Target, a YecA family protein from Gammaproteobacteria: MSNPLIQRYERWSSALELAHVMASAAELHGLIAGMLSAGVKADAKTLLPVLYDFLNDGQALPKELAYQVQQLIDATAASLEQSDFSFSLLVPSDDDSLFERLEALVEWSQAFLVGFAVQQTDLSLLAEDVREAIDQLTEVTRVDIHTVTDGSKNENEEAYFLVLEHVRMMVFCCFNEVGLKVSPLPAQGKTLH

Starting design, an 89-residue minibinder: PSERTKELKEELIKKAENNPIFEKVESGEEYQGMFLRIFKFHAERIEAAYEGDEEKILEKLKELFETQLELFKVDIKYLALMEEIRKKR

Folding the sequences together gives this model.
């Protein structure tokens, strides 16, 4: 049986391609994570119209894809809430080239910032450490992927790991400092597990 | 909340406030603030989730702190690398 996590990016890319959605899987997930981290409620009725605008020229996604996106929204919100820091980015697996992974990581980060800005339109109102996290994410979007791929393979793989983990940490900062404060979780009985 | 739980939280907060990893980079104070806010948030959730089970709460608080510290150590390596790159013009 194939490992679903290893094939996750390709399955999303295929689903988007079949639906004639020009956005990448990284852009889809980055936008979702950005909106959730900014305090948009983890609710398909709220997020799907925004995703349609950014990813599909305002047109609704086919029903099967929209249902899969609802599941992705729910899974993303759940992983951001876990105290084990299990949230991970939807980017190509380690089996794909470094160039593909870097390109997707930059796209993911750009989409995150776009999604975050949906709810947080005035960054000057954010706490200093949140502004630092946003500044750091912005620097990631400026990575010259052609220059980075010129080094040795081992050094490039370590650099990719460091950037990926850095982006994850900045997402946790935004979610914990902004998203949970702006849009408190629904009442779920006080027990999280 | 039990006295043991309060004492452990204070101990872990002091370990973060006194941790030398945040002195290794220019933005260290901001990152130390991020650490403490994230830790306090998840510590509160742990206390709520395991209310009445003091030993589980203590175990989970230690696990939270160590997991979070390891994540920040990796992030500090990234930041230090970027500072080094900026200096090599």
């Amino acid at each position: 049986m194939s490992n679903p996590l290893i094939q996750r990016y390709e399955r999303w890319s295929s689903a988007l391609e079949l639906a004639h959605v020009m956005a990448s899987a990284a852009e889809l997930h980055g936008l979702i994570a950005g909106m959730l981290s900014a305090g948009v409620k983890a609710d398909a009725k709220t997020l799907l119209p925004v995703l349609y605008d950014f990813l599909n020229d305002g047109q609704a996604l086919p029903k099967e894809l929209a249902y899969q996106v609802q599941q992705l929204i729910d899974a993303t919100a759940a992983s951001l809430e876990q105290s084990d820091f299990s949230f991970s980015l939807l980017v190509p697996s380690d089996d794909d080239s470094l160039f593909e992974r870097l390109e997707a990581l930059v796209e993911w980060s750009q989409a995150f910032l776009v999604g975050f800005a949906v709810q947080q339109t005035d960054l000057s109102l954010l706490a200093e450490d949140v502004r630092e996290a946003i500044d750091q994410l912005t620097e990631v979007t400026r990575v010259d992927i052609h220059t980075v791929t010129d080094g040795s393979k081992n050094e490039n793989e370590e650099a990719y790991f460091l950037v990926l983990e850095h982006v994850r940490m900045m997402v946790f900062c935004c979610f914990n400092e902004v998203g949970l404060k702006v849009s408190p979780l629904p009442a779920q009985g006080k027990t999280l597990h | 909340p039990s006295e043991r739980t309060k004492e452990l939280k204070e101990e872990l907060i002091k370990k973060a406030e006194n941790n030398p990893i945040f002195e290794k980079v220019e933005s260290g104070e901001e990152y130390q603030g991020m650490f403490l806010r994230i830790f306090k948030f998840h510590a509160e959730r742990i206390e709520a989730a395991y209310e009445g089970d003091e030993e589980k709460i203590l175990e989970k608080l230690k696990e939270l702190f160590e997991t979070q510290l390891e994540l920040f150590k990796v992030d500090i390596k990234y930041l230090a690398l970027m500072e080094e790159i900026r200096k090599k013009r």

The binder meets the target with its third and fourth helices. Helix 3 runs from the target's acidic E128 and D129 past C173 and N176 to a loop carrying S83 and F85. Helix 4 also lies against F85 and follows the target helix from F161 to M169.

All structures and outcomes here are computed predictions, not laboratory measurements. Each step is compared with the parent sequence, meaning the best design up to that point.

## Step 1: Y78N

If Y78N were made, binding would probably be severely compromised. Binder Y78 rests on target L162, V163 and H166, whereas asparagine reaches only L162, and nearby binder V74 loses its contacts too. A small polar side chain apparently cannot cover this largely nonpolar patch, so Y78 stays.

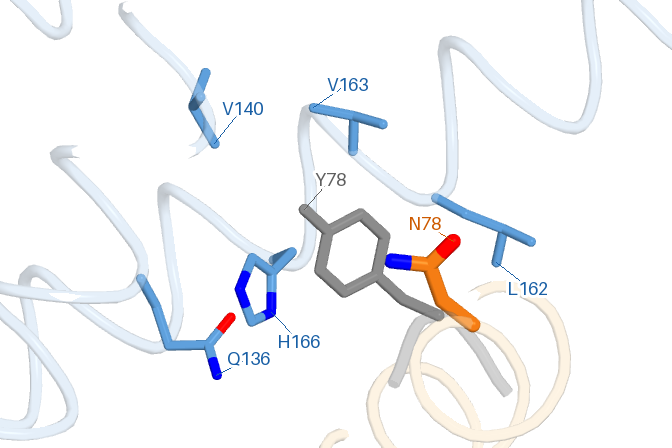
Y78N near target L162, V163 and H166, with the old side chain gray, the new one orange and target residues blue. Throughout, dashed lines are the polar contacts of just the one model drawn; the text follows the consensus of the predictions, so the two can differ.

## Step 2: M34A and F72G

The M34A/F72G variant's predicted affinity sinks far below that of the parent sequence. Binder M34 touches target C173 and binder F72 touches target M169, but the variant cannot be placed reliably. Both mutations remove hydrophobic bulk, and glycine may also destabilize helix 4, so either could be responsible. Neither is kept.

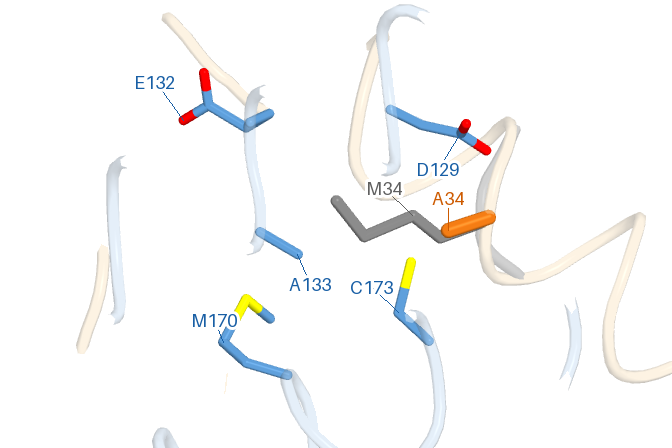
M34A, overlaid on the parent pose, near target D129, E132, M170 and C173.

## Step 3: R45V

R45V is predicted to leave the binder's hold much looser. Binder R45 only grazes target E81 and L185, and the variant has no dependable pose. Lost attraction to E81 may contribute, but such light contacts do not explain so large an effect. R45 stays.

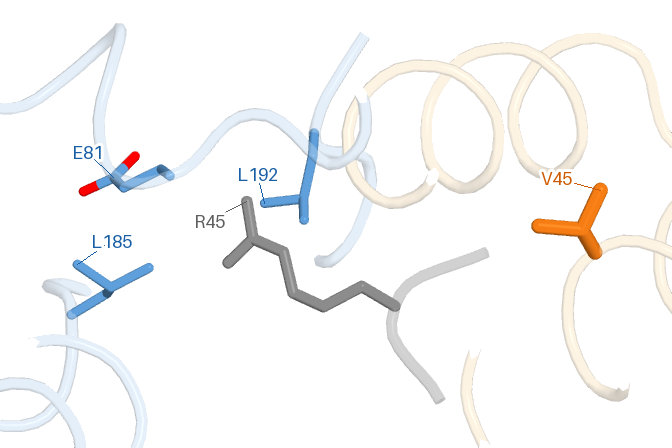
R45V, overlaid on the parent pose, near target E81, L185 and L192.

## Step 4: D75H

The expected effect of D75H is much weaker binding. Like aspartate, histidine hydrogen-bonds to target H166 and lies against H166 and M169, so the contacts offer no explanation. Aspartate's charge or compact size may matter, and it is retained.

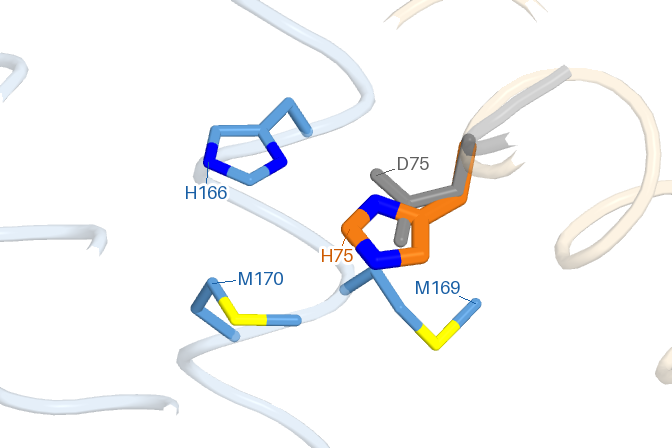
D75H beside target H166, M169 and M170.

## Step 5: I38V and F41L

With I38V and F41L, predicted binding would be badly compromised. Binder I38 sits against target F85 and N176, and binder F41 against target L180. The smaller replacements may fill these spaces poorly, but their placement is uncertain and their effects cannot be separated. Both are dropped.

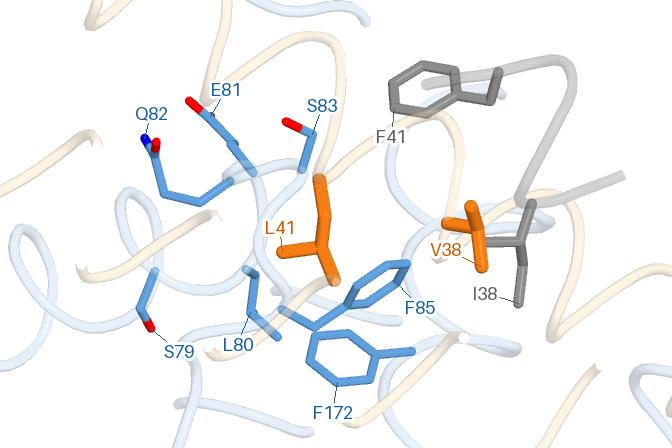
I38V and F41L, overlaid on the parent pose, near target S83, F85 and F172.

## Step 6: Y31F and D75L

The Y31F/D75L variant's computed affinity falls far below that of the parent sequence. Binder Y31 contacts target M170, while binder D75 makes a hydrogen bond to target H166 that a leucine side chain cannot form. No reliable pose emerges, and this step alone cannot assign the loss to either mutation. The pair is set aside.

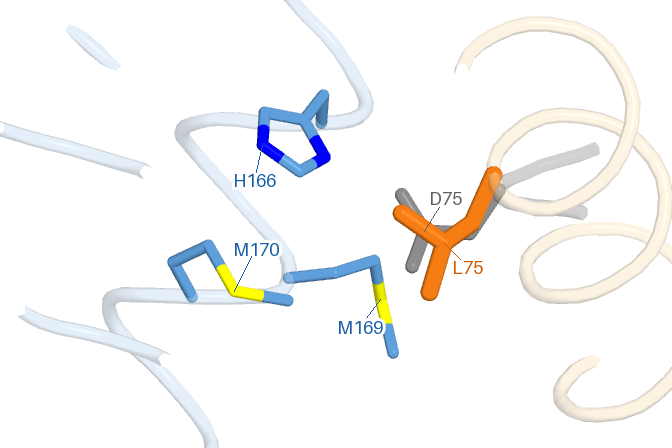
D75L beside target H166, M169 and M170.

## Step 7: K40E and F41N

K40E and F41N leave the modelled hold on the target tighter. Binder position 40 makes no lasting contact with either side chain. Position 41 trades contact with target L180 for a hydrogen bond to target N176, while binder H42 shifts its hydrogen bond from N176 to target S83. This polar arrangement plausibly explains the gain, though K40E may contribute. Both mutations enter the parent sequence.

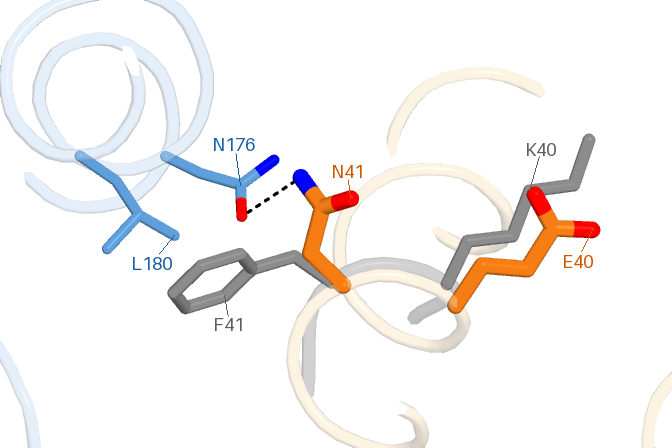
F41N and K40E, shown with target N176 and L180.

## Step 8: F72V

The predicted effect of F72V is that binding gets far weaker. Binder F72 lies against target M169, and the valine variant finds no convincing placement. Aromatic rings pair well with methionine, and valine is probably too short to substitute. F72 stays.

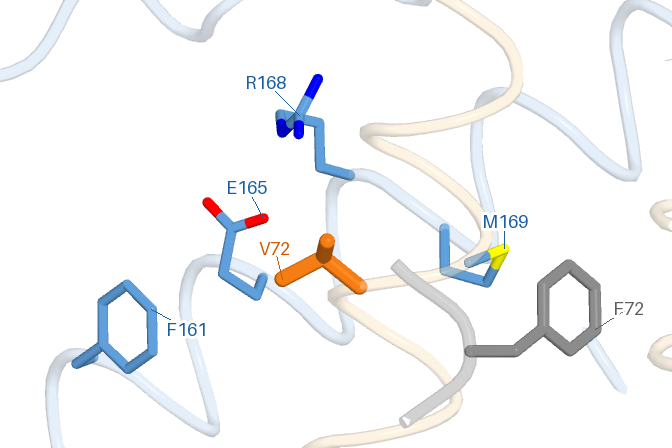
F72V, overlaid on the parent pose, near target F161, E165, R168 and M169.

## Step 9: Y31F

If Y31F were made alone, binding would be expected to improve. Both rings touch target M170, a nonpolar neighbor that may favor losing the hydroxyl. Elsewhere, binder H42 gains contact with target L180, while binder R45 loses a hydrogen bond to the backbone of target E81. Y31F is carried forward. The result points to D75L as the likely problem in step 6, although the parent sequence has since changed.

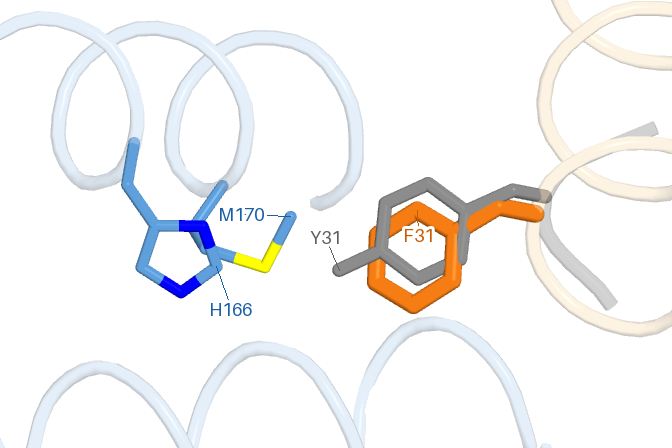
Y31F beside target H166 and M170.

## Step 10: I46Q

The I46Q variant's predicted affinity drops far below that of the parent sequence. Binder I46 rests on target S83, and the variant's pose is unresolved. Isoleucine may fit the loop better or support the binder's own fold, but the contact does not settle this. I46 stays.

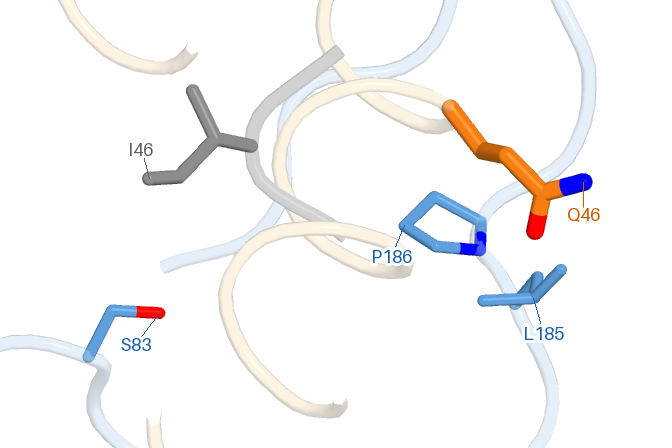
I46Q, overlaid on the parent pose, near target S83, L185 and P186.

## Step 11: V74A and D75P

V74A and D75P leave the predicted hold looser. Binder A74 keeps valine's contact with target E165 but no longer reaches F161. Binder P75 touches target H166 and M169 without aspartate's hydrogen bond, and proline may also strain the helix. Either mutation could account for the loss, and neither is kept.

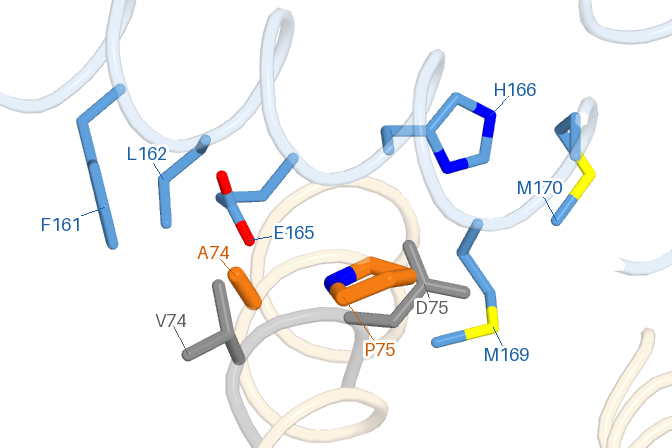
D75P and V74A near target F161, E165, H166 and M169.

## Step 12: E30I

The expected effect of E30I is stronger binding. Binder E30 puts a negative charge near target E132, whereas isoleucine settles against target E128, D129 and E132. It probably relieves repulsion while touching the carbon portions of these acidic residues. Binder F31 also gains contact with E132, and binder R45 forms a salt bridge with target E81. E30I joins the parent sequence.

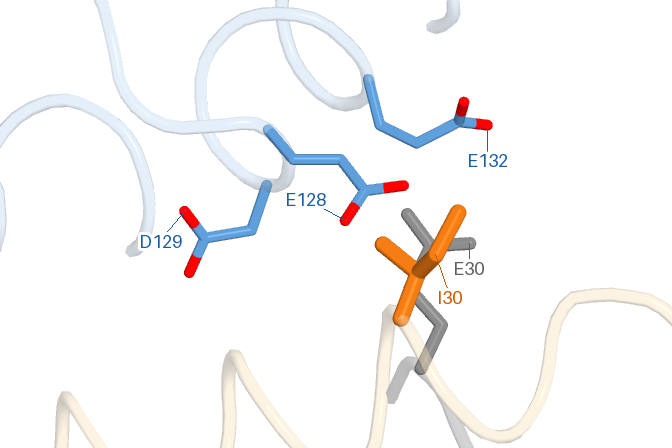
E30I beside target E128, D129 and E132.

## Step 13: I38N and E47L

If I38N and E47L were made, modelled binding would suffer. Binder position 38 still touches target F85 and N176, but neighboring H42 loses its contact with F85 and its hydrogen bond to target S83. Binder E47 only brushes target L192, and leucine makes no consistent contact. Added polarity beside F85 is a plausible cause, though the step does not isolate it. Both mutations are dropped.

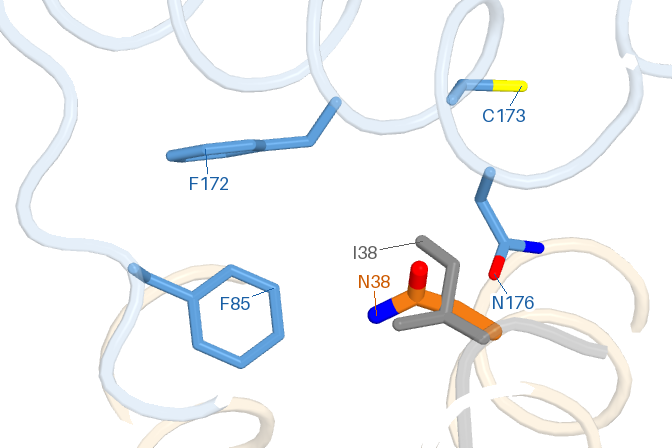
I38N near target F85, F172, C173 and N176.

## Step 14: I38D

The I38D variant's computed affinity sinks far below that of the parent sequence. Aspartate gives up isoleucine's contacts with target F85 and N176 and brings a negative charge close to target E177. Binder R37 and N41 also lose hydrogen bonds to N176. Repulsion probably compounds the loss of nonpolar packing, and I38 stays.

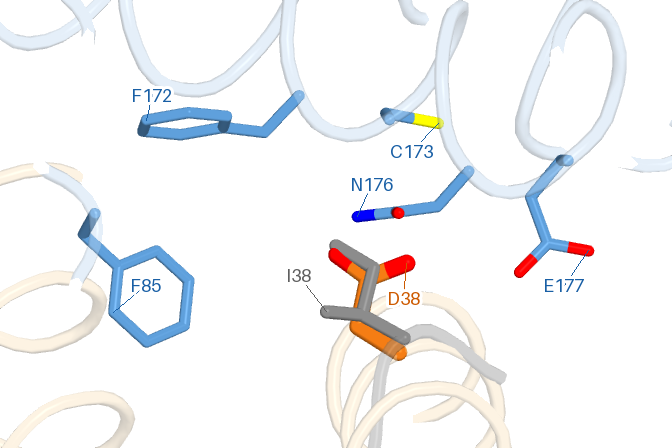
I38D near target F85, N176 and E177.

## Step 15: F31V and Q68M

F31V and Q68M leave the predicted hold about as it was. Binder position 31 loses its contacts with target E132 and M170, while position 68 touches target F85 with either side chain. Both mutations may be tolerated, or methionine may offset the missing ring. The parent sequence is unchanged.

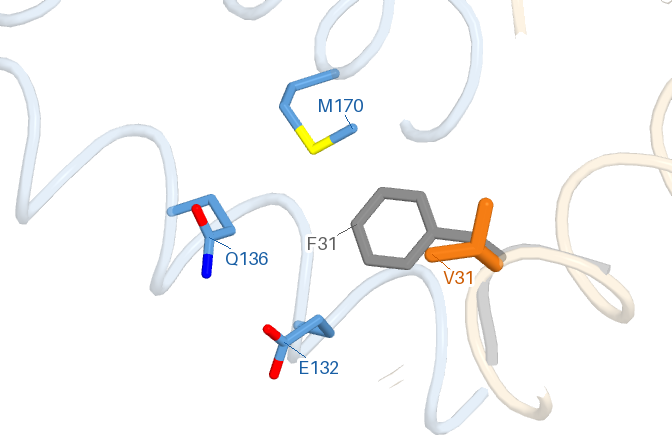
F31V near target E132, Q136 and M170.

## Step 16: N41F

The predicted effect of N41F is that binding gets weaker. Binder N41 hydrogen-bonds to both the side chain and backbone of target N176. Phenylalanine touches target N176 and L180 but makes neither bond, and binder H42 loses its bond to target S83. Since binder E40 remains, this supports a real contribution from asparagine in step 7. N41 stays.

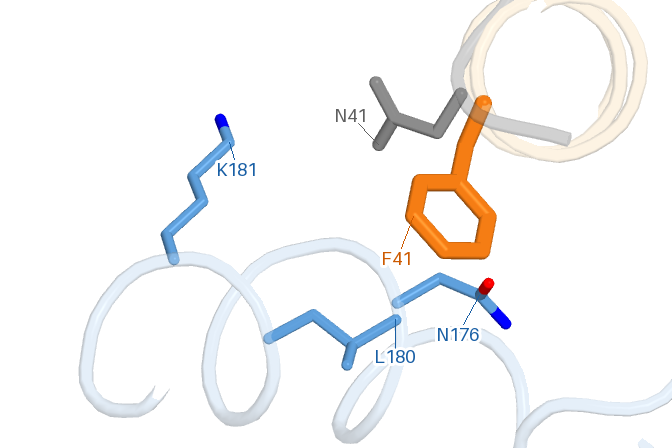
N41F beside target N176, L180 and K181.

## The resulting design

The best design carries E30I, Y31F, K40E and F41N. It ranks far above the start, with a confidently predicted interface.

Final sequence: PSERTKELKEELIKKAENNPIFEKVESGEIFQGMFLRIFENHAERIEAAYEGDEEKILEKLKELFETQLELFKVDIKYLALMEEIRKKR

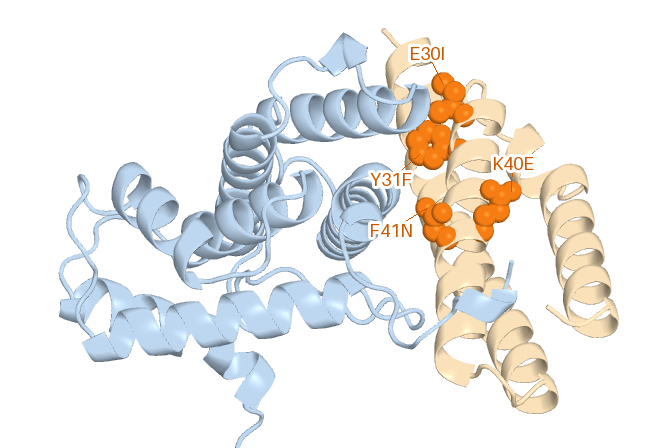
The final complex, with the target pale blue, the binder pale orange and side chains that differ from the start as orange spheres.

## What the target wants

The predictions favor nonpolar coverage of target F85, supplied by binder I38, L64 and L71, and large aromatics on helix 4: F72 against target M169, and Y78 across target L162, V163 and H166. Beside the target's acidic E128, D129 and E132, they favor isoleucine at binder position 30. Phenylalanine is preferred to tyrosine at 31, although a ring may not be essential there.

The favored polar pairings are binder N41 with target N176, binder H42 with target S83, and binder D75 with target H166. Binder R37 and R45 supply positive charge to acidic target residues, while binder M34 and I46 add packing along helix 3.

The predictions argue against negative charge at binder positions 30 and 38, small side chains at 72 and 78, phenylalanine at 41, valine at 45, glutamine at 46, and replacing the aspartate at 75.